The target is a bacterial DUF6883 domain-containing protein.

Target sequence: MHIPNPDQARVERPKILEYLLNREHPDGQSKARFFEQCGFRRSQWRRLAEALRNQARRSEVTAVRESPHGTRYVVEGPIDTPTGNRPEVRTVWIIEQDQSEPGSRLVTAYPLSSSDR

Starting minibinder sequence: MRRRSERLRREIRELLERFKEFLRREVGLTPEEVERLFSGVDIDDPNFLSKITEIELQMQKKTDKKKIKRWLKYFFEEFEYFEIFLVQ

Structure prediction before any mutation:
């Protein structure tokens, strides 16, 4: 099972620039460090967006959670990176309850830790 | 589940501390205001996410800055993510 409409999955520019590649975000800084170490850069934010979309397209959904806010899909699998490493990451996607867009939106992403193995 | 649960609890506590610091620095709350807002917040409470949601909504009303509103939303989405894995 894959996320719904995987070719239409959306990764918002502010999510990348203000969070996932933003060392100044109080909660996002460790994620920014990780993705920067993989070779992702803020000036090429679309490279991270596409890598995250590709991870969700190629990997299977490991959990589905429904809530009043919508349906969340958890995807675990490797991400292709500019340095050539393929670390395992977890991405979370949402189809919000009243959204008009056909694809899911990225909620968060992070490396899978050794405690998951 | 015990090892995941303890690690996830530590991560949630760390996230709470980062959220409180963000509220003080970027939203402008005093330490006393933060203490009052979080006095009933417990990560083991079934209503934990509801209480975080109430705090987020109150903070959304305190700022007109779109960047701060987006950062508040990102914090909330991380809390919501951790709740998925605390309750198994």

All structures and binding effects described here are computed, not measured.

## Round 1

The first variant has lysine in place of Glu77 and tryptophan in place of Tyr81, both in the binder's fourth helix, and its predicted binding is weaker than the starting design's. The model cannot place it reliably. Glu77 normally forms salt bridges with target Lys15 and Arg105, which would probably repel lysine. Tryptophan lacks the hydroxyl of Tyr81, a residue that hydrogen-bonds to target Arg90 and Tyr110.

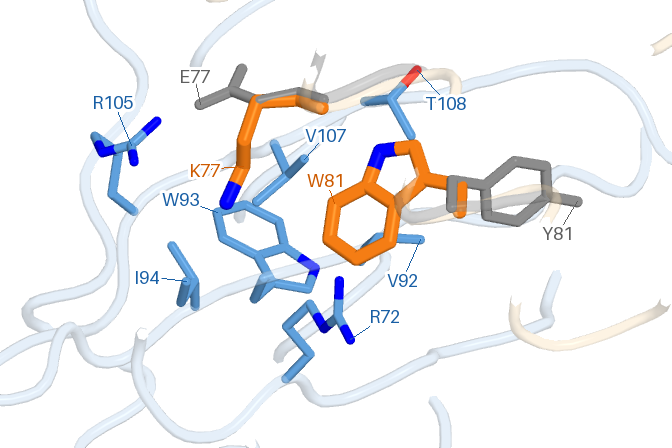
Lys77 and Trp81 overlaid on the earlier pose near target Val92, Arg105 and Val107, with old side chains gray, new ones orange and target residues blue. These views use one predicted model apiece and draw its polar contacts as dashes; the discussion ignores those that don't recur across predictions.

## Round 2

With arginine in place of Phe75 and aspartate in place of Glu80, the binder is expected to be inferior to the best design so far. Its position is uncertain. Arginine removes a ring that lies against the target's His25–Pro26–Asp27 loop, and aspartate shortens the acid paired with target Arg72.

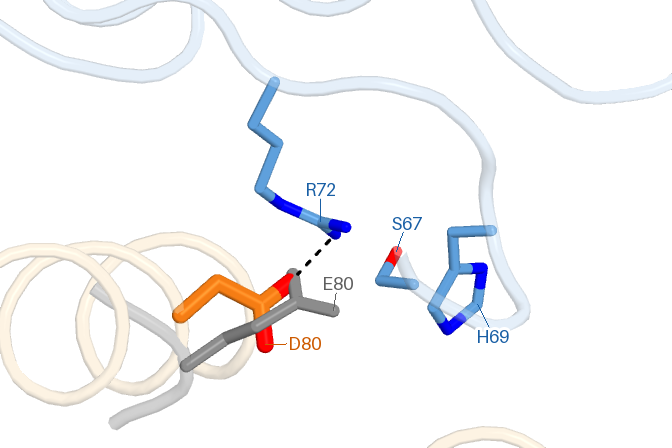
Aspartate in place of Glu80, near target His69 and Arg72.

## Round 3

The variant with phenylalanine in place of Tyr74 and arginine in place of Glu80 is a weaker predicted binder. No dependable complex emerges. Tyr74's hydrogen bond to the backbone of target Lys15 presumably needs its hydroxyl, and the new arginine would face the like charge of target Arg72.

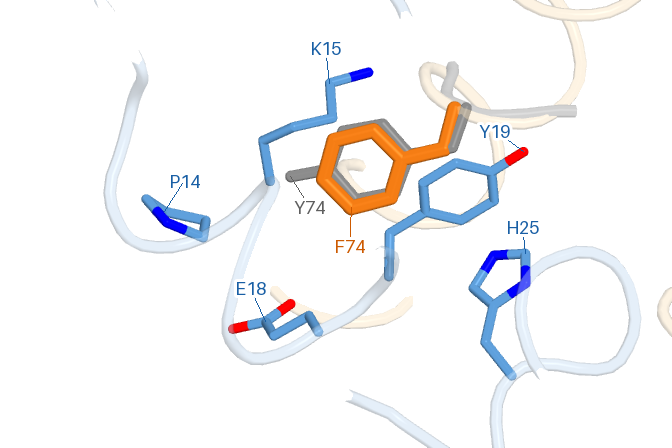
Phenylalanine in place of Tyr74, near target Lys15 and Tyr19.

## Round 4

Here the binder carries glutamate in place of Tyr74 and aspartate in place of Ile84, and its computed binding is weaker. Its placement is unresolved. Tyr74 rests on target Lys15 and Tyr19, and Ile84 on target Arg65 and Arg72. Despite the nearby positive charges, acids may be poor replacements for that nonpolar surface.

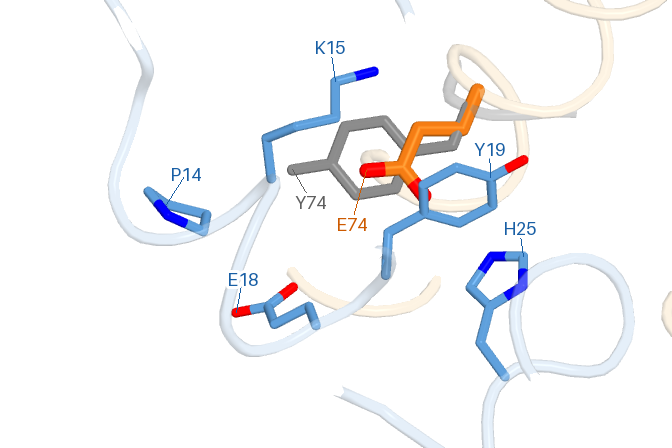
Glu74 overlaid on the earlier pose, near target Lys15 and Tyr19.

## Round 5

With tyrosine in place of Arg7 and aspartate in place of Lys73, the binder is predicted to be inferior. The model settles on no arrangement. Aspartate could ease repulsion from target Arg105, but tyrosine cannot keep the salt bridge from the binder's first helix to target Asp116.

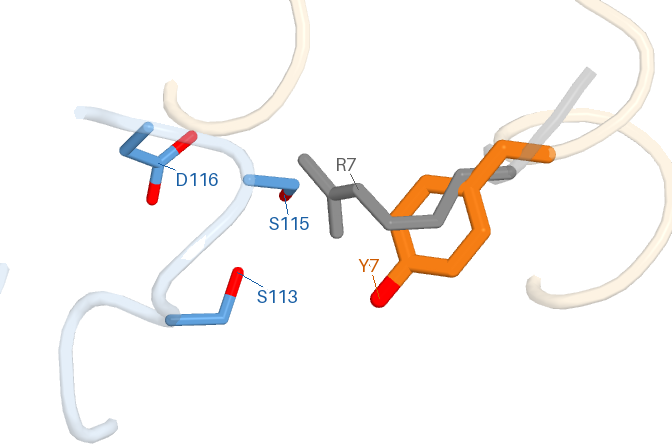
Tyr7 overlaid on the earlier pose, near target Ser115 and Asp116.

## Round 6

The variant with asparagine in place of Leu15, aspartate in place of Glu80, tryptophan in place of Tyr81 and tyrosine in place of Phe85 is a weaker modelled binder. It cannot be positioned with confidence. The original residues touch target Asp27, Arg72 and Arg90, among others, so the cause could lie at several sites.

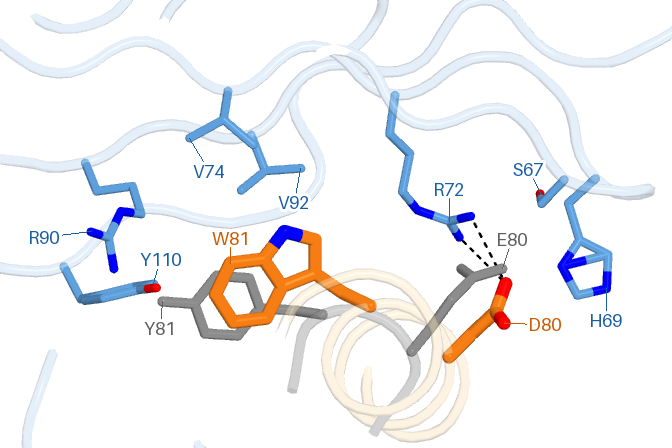
Trp81 and Asp80 near target Arg72, Arg90 and Tyr110.

## Round 7

This round assesses serine in place of Lys65, isoleucine in place of Arg70, aspartate in place of Glu77 and aspartate in place of Glu83. Predicted binding is far stronger than that of the best design so far, and all four are carried forward.

Binder Asp83 gains a salt bridge to target Arg72, whereas Glu83 had no stable partner. Asp77 keeps the bridges to target Lys15 and Arg105. Ile70 still rests on target Pro14 and Glu18, without arginine's salt bridge, and binder position 65 stays out of steady contact. Binder Leu49 and Thr53, in the third helix, now engage target His69, though a few contacts elsewhere lapse. Shorter acids may allow a closer fit, but no substitution can be credited alone.

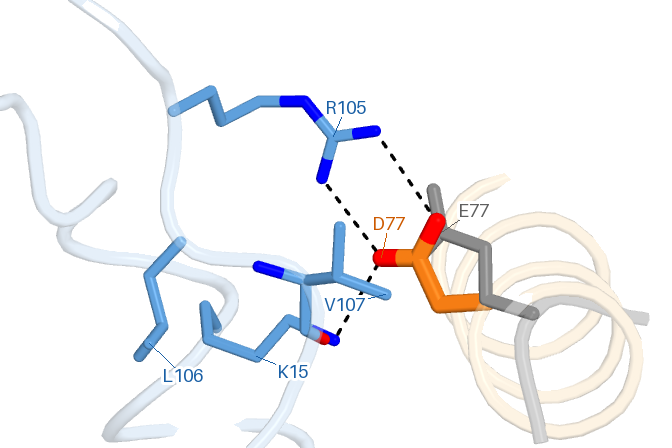
Aspartate in place of Glu77, near target Lys15, Arg105 and Val107.

## Round 8

With phenylalanine in place of Tyr74 and glutamine in place of Phe75, the binder is expected to be far inferior to the best design so far. The model finds no convincing fit. Tyr74 by now also hydrogen-bonds to target Glu12, which phenylalanine cannot do, and glutamine offers no ring to target Pro26.

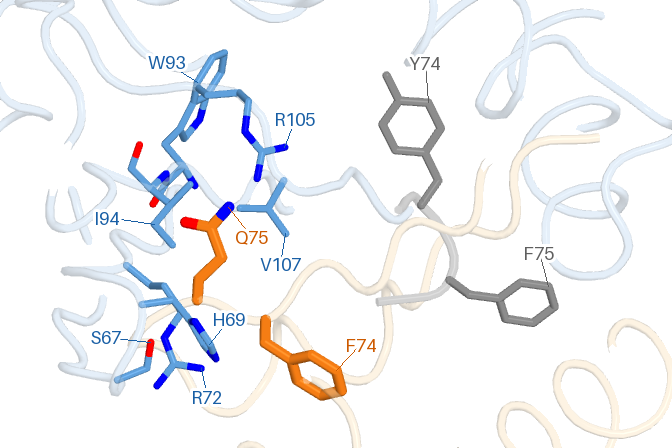
Phe74 and Gln75 overlaid on the earlier pose, with target His69, Arg72 and Arg105 drawn.

## Round 9

The variant with leucine in place of Phe22, leucine in place of Phe75, valine in place of Phe76 and tyrosine in place of Glu80 is a weaker predicted binder. Leu22 still reaches target Pro26, but Leu75 keeps only His25 of that loop and Val76 loses target His69. Tyr80 trades the salt bridge with target Arg72 for contact with target Ile94. The smaller side chains at 75 and 76 probably cover the target's loops less well.

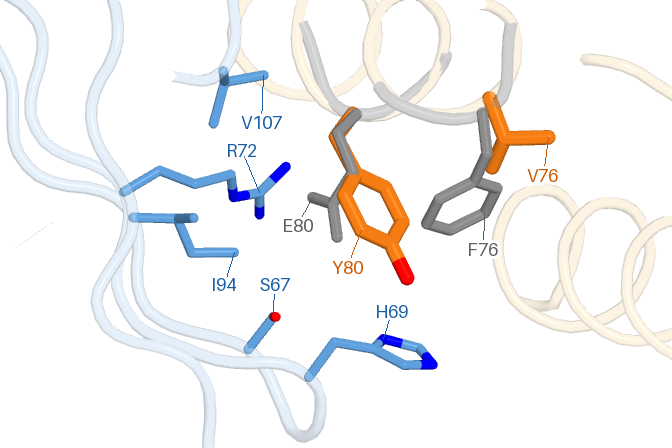
Tyr80 and Val76 near target His69, Arg72 and Ile94.

## Round 10

Next come isoleucine in place of Ser50 and phenylalanine in place of Tyr81, and computed binding is far weaker. The complex is poorly defined. Tyr81 hydrogen-bonds to target Arg90 while lying across the target's strands, so its hydroxyl may matter. Isoleucine could also crowd target Pro68, which Ser50 only grazes.

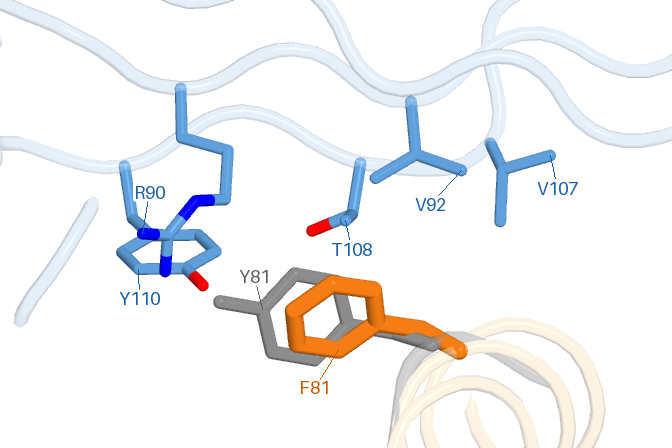
Phenylalanine in place of Tyr81, near target Arg90, Val92 and Tyr110.

## Round 11

With valine in place of Phe22 and glutamate in place of Asp83, the binder is predicted to be far inferior. It has no reliable placement. Valine may fall short of target Pro26, and glutamate restores the residue that made no steady contact before Asp83 paired with target Arg72.

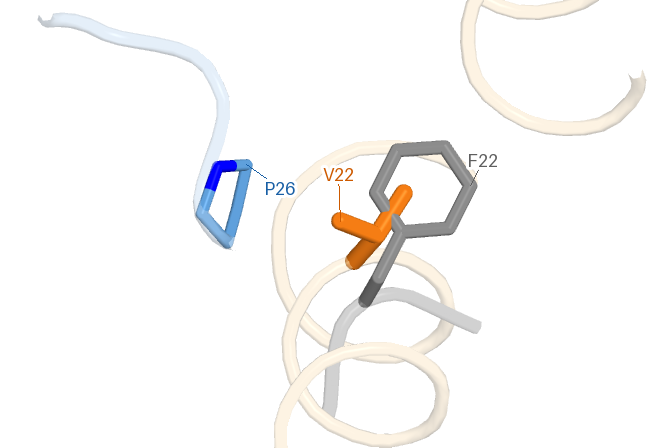
Valine in place of Phe22, near target Pro26.

## Round 12

The variant with leucine in place of Glu80 and serine in place of Val87 is a stronger predicted binder than the best design so far, and both substitutions are kept. Leu80 gives up the salt bridge to target Arg72 but retains the backbone hydrogen bond to it and the contact with target His69. Ser87, in a binder loop, just brushes target Arg65. With binder Asp83 already pairing with Arg72, a second acid may be unnecessary, though the contacts do not clearly explain the gain.

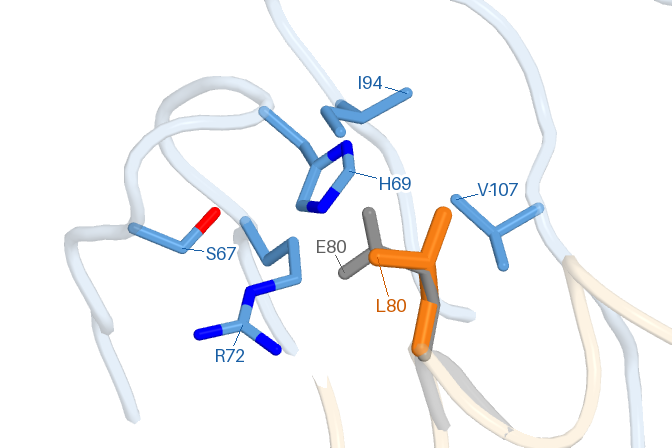
Leucine in place of Glu80, near target His69, Arg72 and Ile94.

## Round 13

Under assessment are isoleucine in place of Phe22, serine in place of Tyr74, tyrosine in place of Phe76 and tyrosine in place of Phe85, and modelled binding is weaker. Ile22 keeps target Pro26. Ser74 gains a hydrogen bond to target His25 but loses target Glu12, Pro14 and Lys15, probably for lack of reach. Both new tyrosines only skim the target.

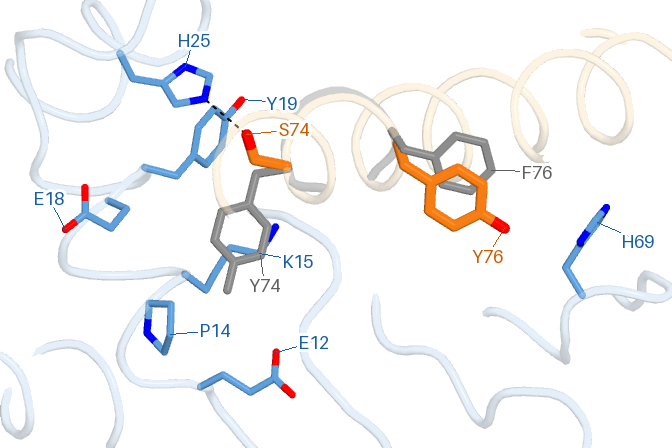
Ser74 and Tyr76, with target Glu12, Lys15, His25 and His69.

## Round 14

With lysine in place of Arg18, isoleucine in place of Leu49, tyrosine in place of Ile70 and tyrosine in place of Phe76, the binder is expected to be inferior. Lys18 keeps the salt bridge to target Asp27, and Tyr70 adds a hydrogen bond to the backbone of target Glu18. However, binder positions 49 and 76 both leave target His69, and Thr53 loses its hydrogen bond there, which may outweigh that addition.

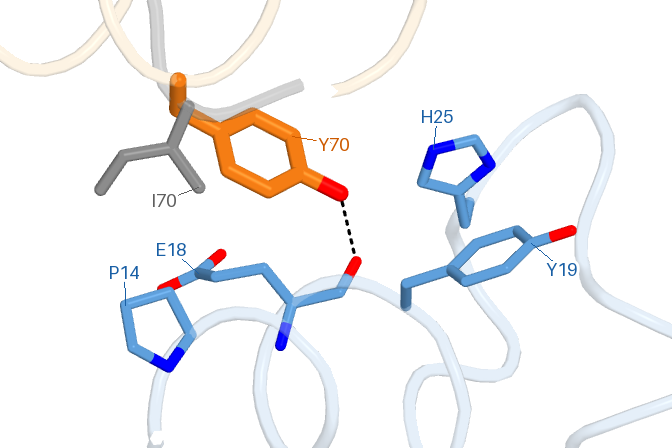
Tyrosine in place of Ile70, near target Pro14 and Glu18.

## Round 15

The variant with lysine in place of Arg7, isoleucine in place of Glu78, histidine in place of Leu80 and lysine in place of Ile84 is a far weaker predicted binder. How it would sit is unclear. Isoleucine cannot reproduce Glu78's hydrogen bonds to target Tyr19, Thr108 and Tyr110 or its salt bridge to target Lys31. Lys84 would bring positive charge beside target Arg65 and Arg72.

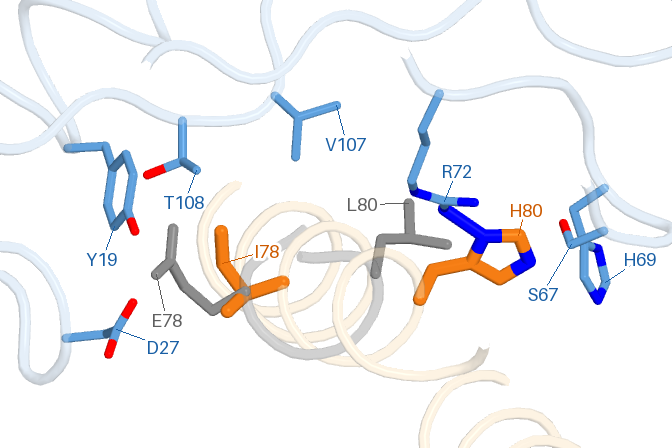
Ile78 and His80, with target Tyr19, His69, Arg72 and Thr108.

## Round 16

This variant has asparagine in place of Glu21 and methionine in place of Phe85, and its computed binding is about on par with the best design so far. Neither substitution is kept. Binder position 21 has no steady contact either way. Met85 rests on target Arg90, as phenylalanine does, and also on target Val74, suggesting that a ring is optional here.

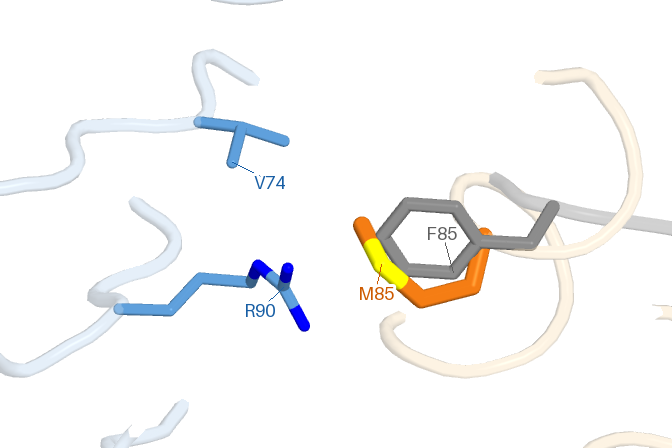
Methionine in place of Phe85, near target Val74 and Arg90.

## Round 17

With lysine in place of Leu49, phenylalanine in place of Tyr74, arginine in place of Leu80 and glutamate in place of Asp83, the binder is predicted to be far inferior. Phe74 keeps its packing but loses the hydrogen bonds to target Glu12 and Lys15. Binder positions 49, 53, 76 and 80 all loosen or lose their hold on target His69. Glu83 still pairs with target Arg72, so those two losses are likelier causes.

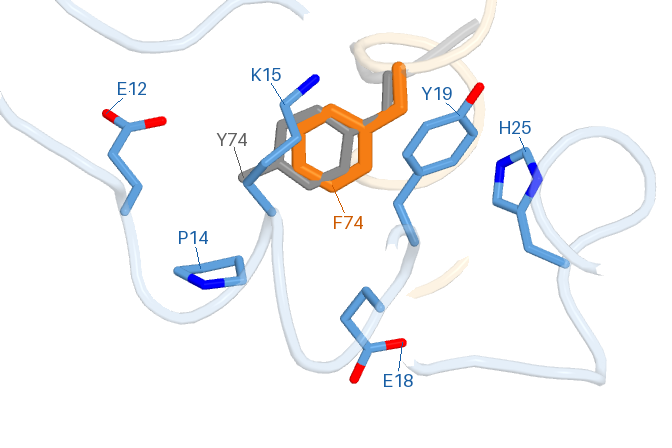
Phenylalanine in place of Tyr74, near target Glu12, Lys15 and Tyr19.

## Round 18

The variant with serine in place of Arg18, proline in place of Lys67, phenylalanine in place of Lys73 and glutamate in place of Asp77 is a far weaker modelled binder. Glu77 keeps both salt bridges, but Ser18 loses the one to target Asp27 and Phe73 the one to target Glu12. Proline may also disturb the binder's fourth helix.

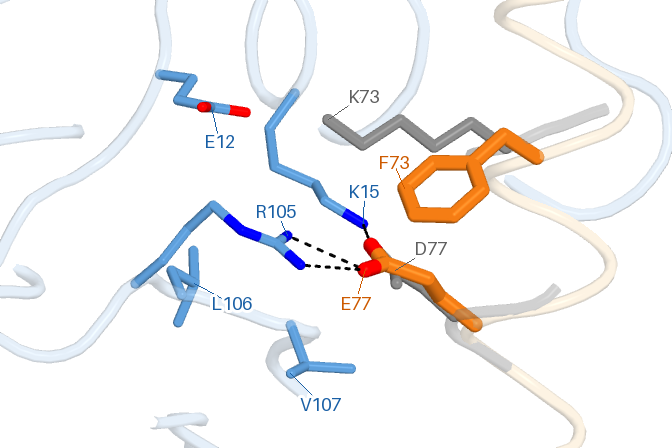
Glu77 and Phe73 near target Glu12, Lys15 and Arg105.

## Round 19

Here the substitutions are glutamine in place of Arg18, asparagine in place of Asp77, tyrosine in place of Phe82 and valine in place of Ile84, and predicted binding is far weaker. No trustworthy complex results. The two amides lack the charges that pair with target Asp27, Lys15 and Arg105, and valine may fill less of the space beside target Val74 and Val92.

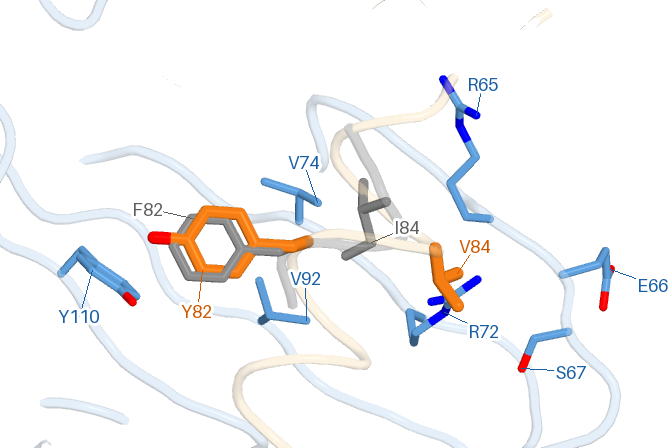
Val84 and Tyr82 overlaid on the earlier pose, with target Arg65, Val74, Val92 and Tyr110.

## The final design

The round 12 design is the best overall, with a confidently modelled interface and far stronger predicted binding than the start. It carries the new residues Ser65, Ile70, Asp77, Leu80, Asp83 and Ser87.

Final sequence: MRRRSERLRREIRELLERFKEFLRREVGLTPEEVERLFSGVDIDDPNFLSKITEIELQMQKKTDSKKIKIWLKYFFDEFLYFDIFLSQ

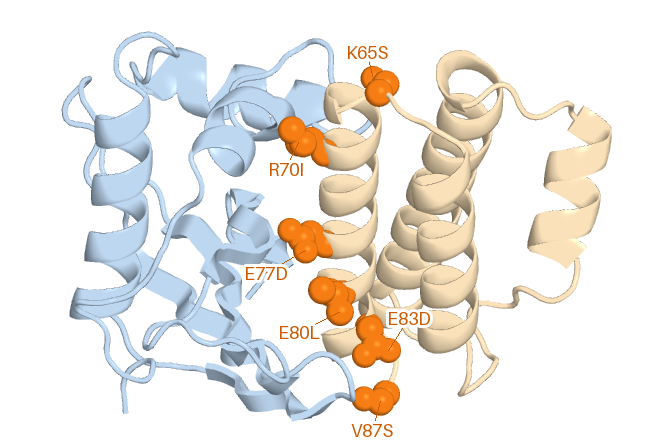
The final complex, with the target pale blue, the binder pale orange and the side chains that differ from the start as orange spheres.

## What this target wants

Substitutions always came in groups, so advice on single positions is inferred. The predictions favor a fourth helix with tyrosines at binder positions 74 and 81, each combining packing with hydrogen bonding. They favor acids facing the target's basic residues: Asp77 for Lys15 and Arg105, Glu78 for Lys31, and Asp83 for Arg72. Binder Arg7, Arg18 and Lys73 complement target Asp116, Asp27 and Glu12.

The target's loops appear to want large nonpolar partners, with binder Phe22, Trp71 and Phe75 around Pro26, and binder Leu49, Phe76 and Leu80 around His69, helped by Thr53's hydrogen bond. Binder position 84 suits isoleucine, while 85 tolerates methionine.

The predictions argue against replacing either key tyrosine, shrinking the phenylalanines that cover the loops, removing the acids at 77 and 78, or placing positive charge at binder positions 77, 80 or 84.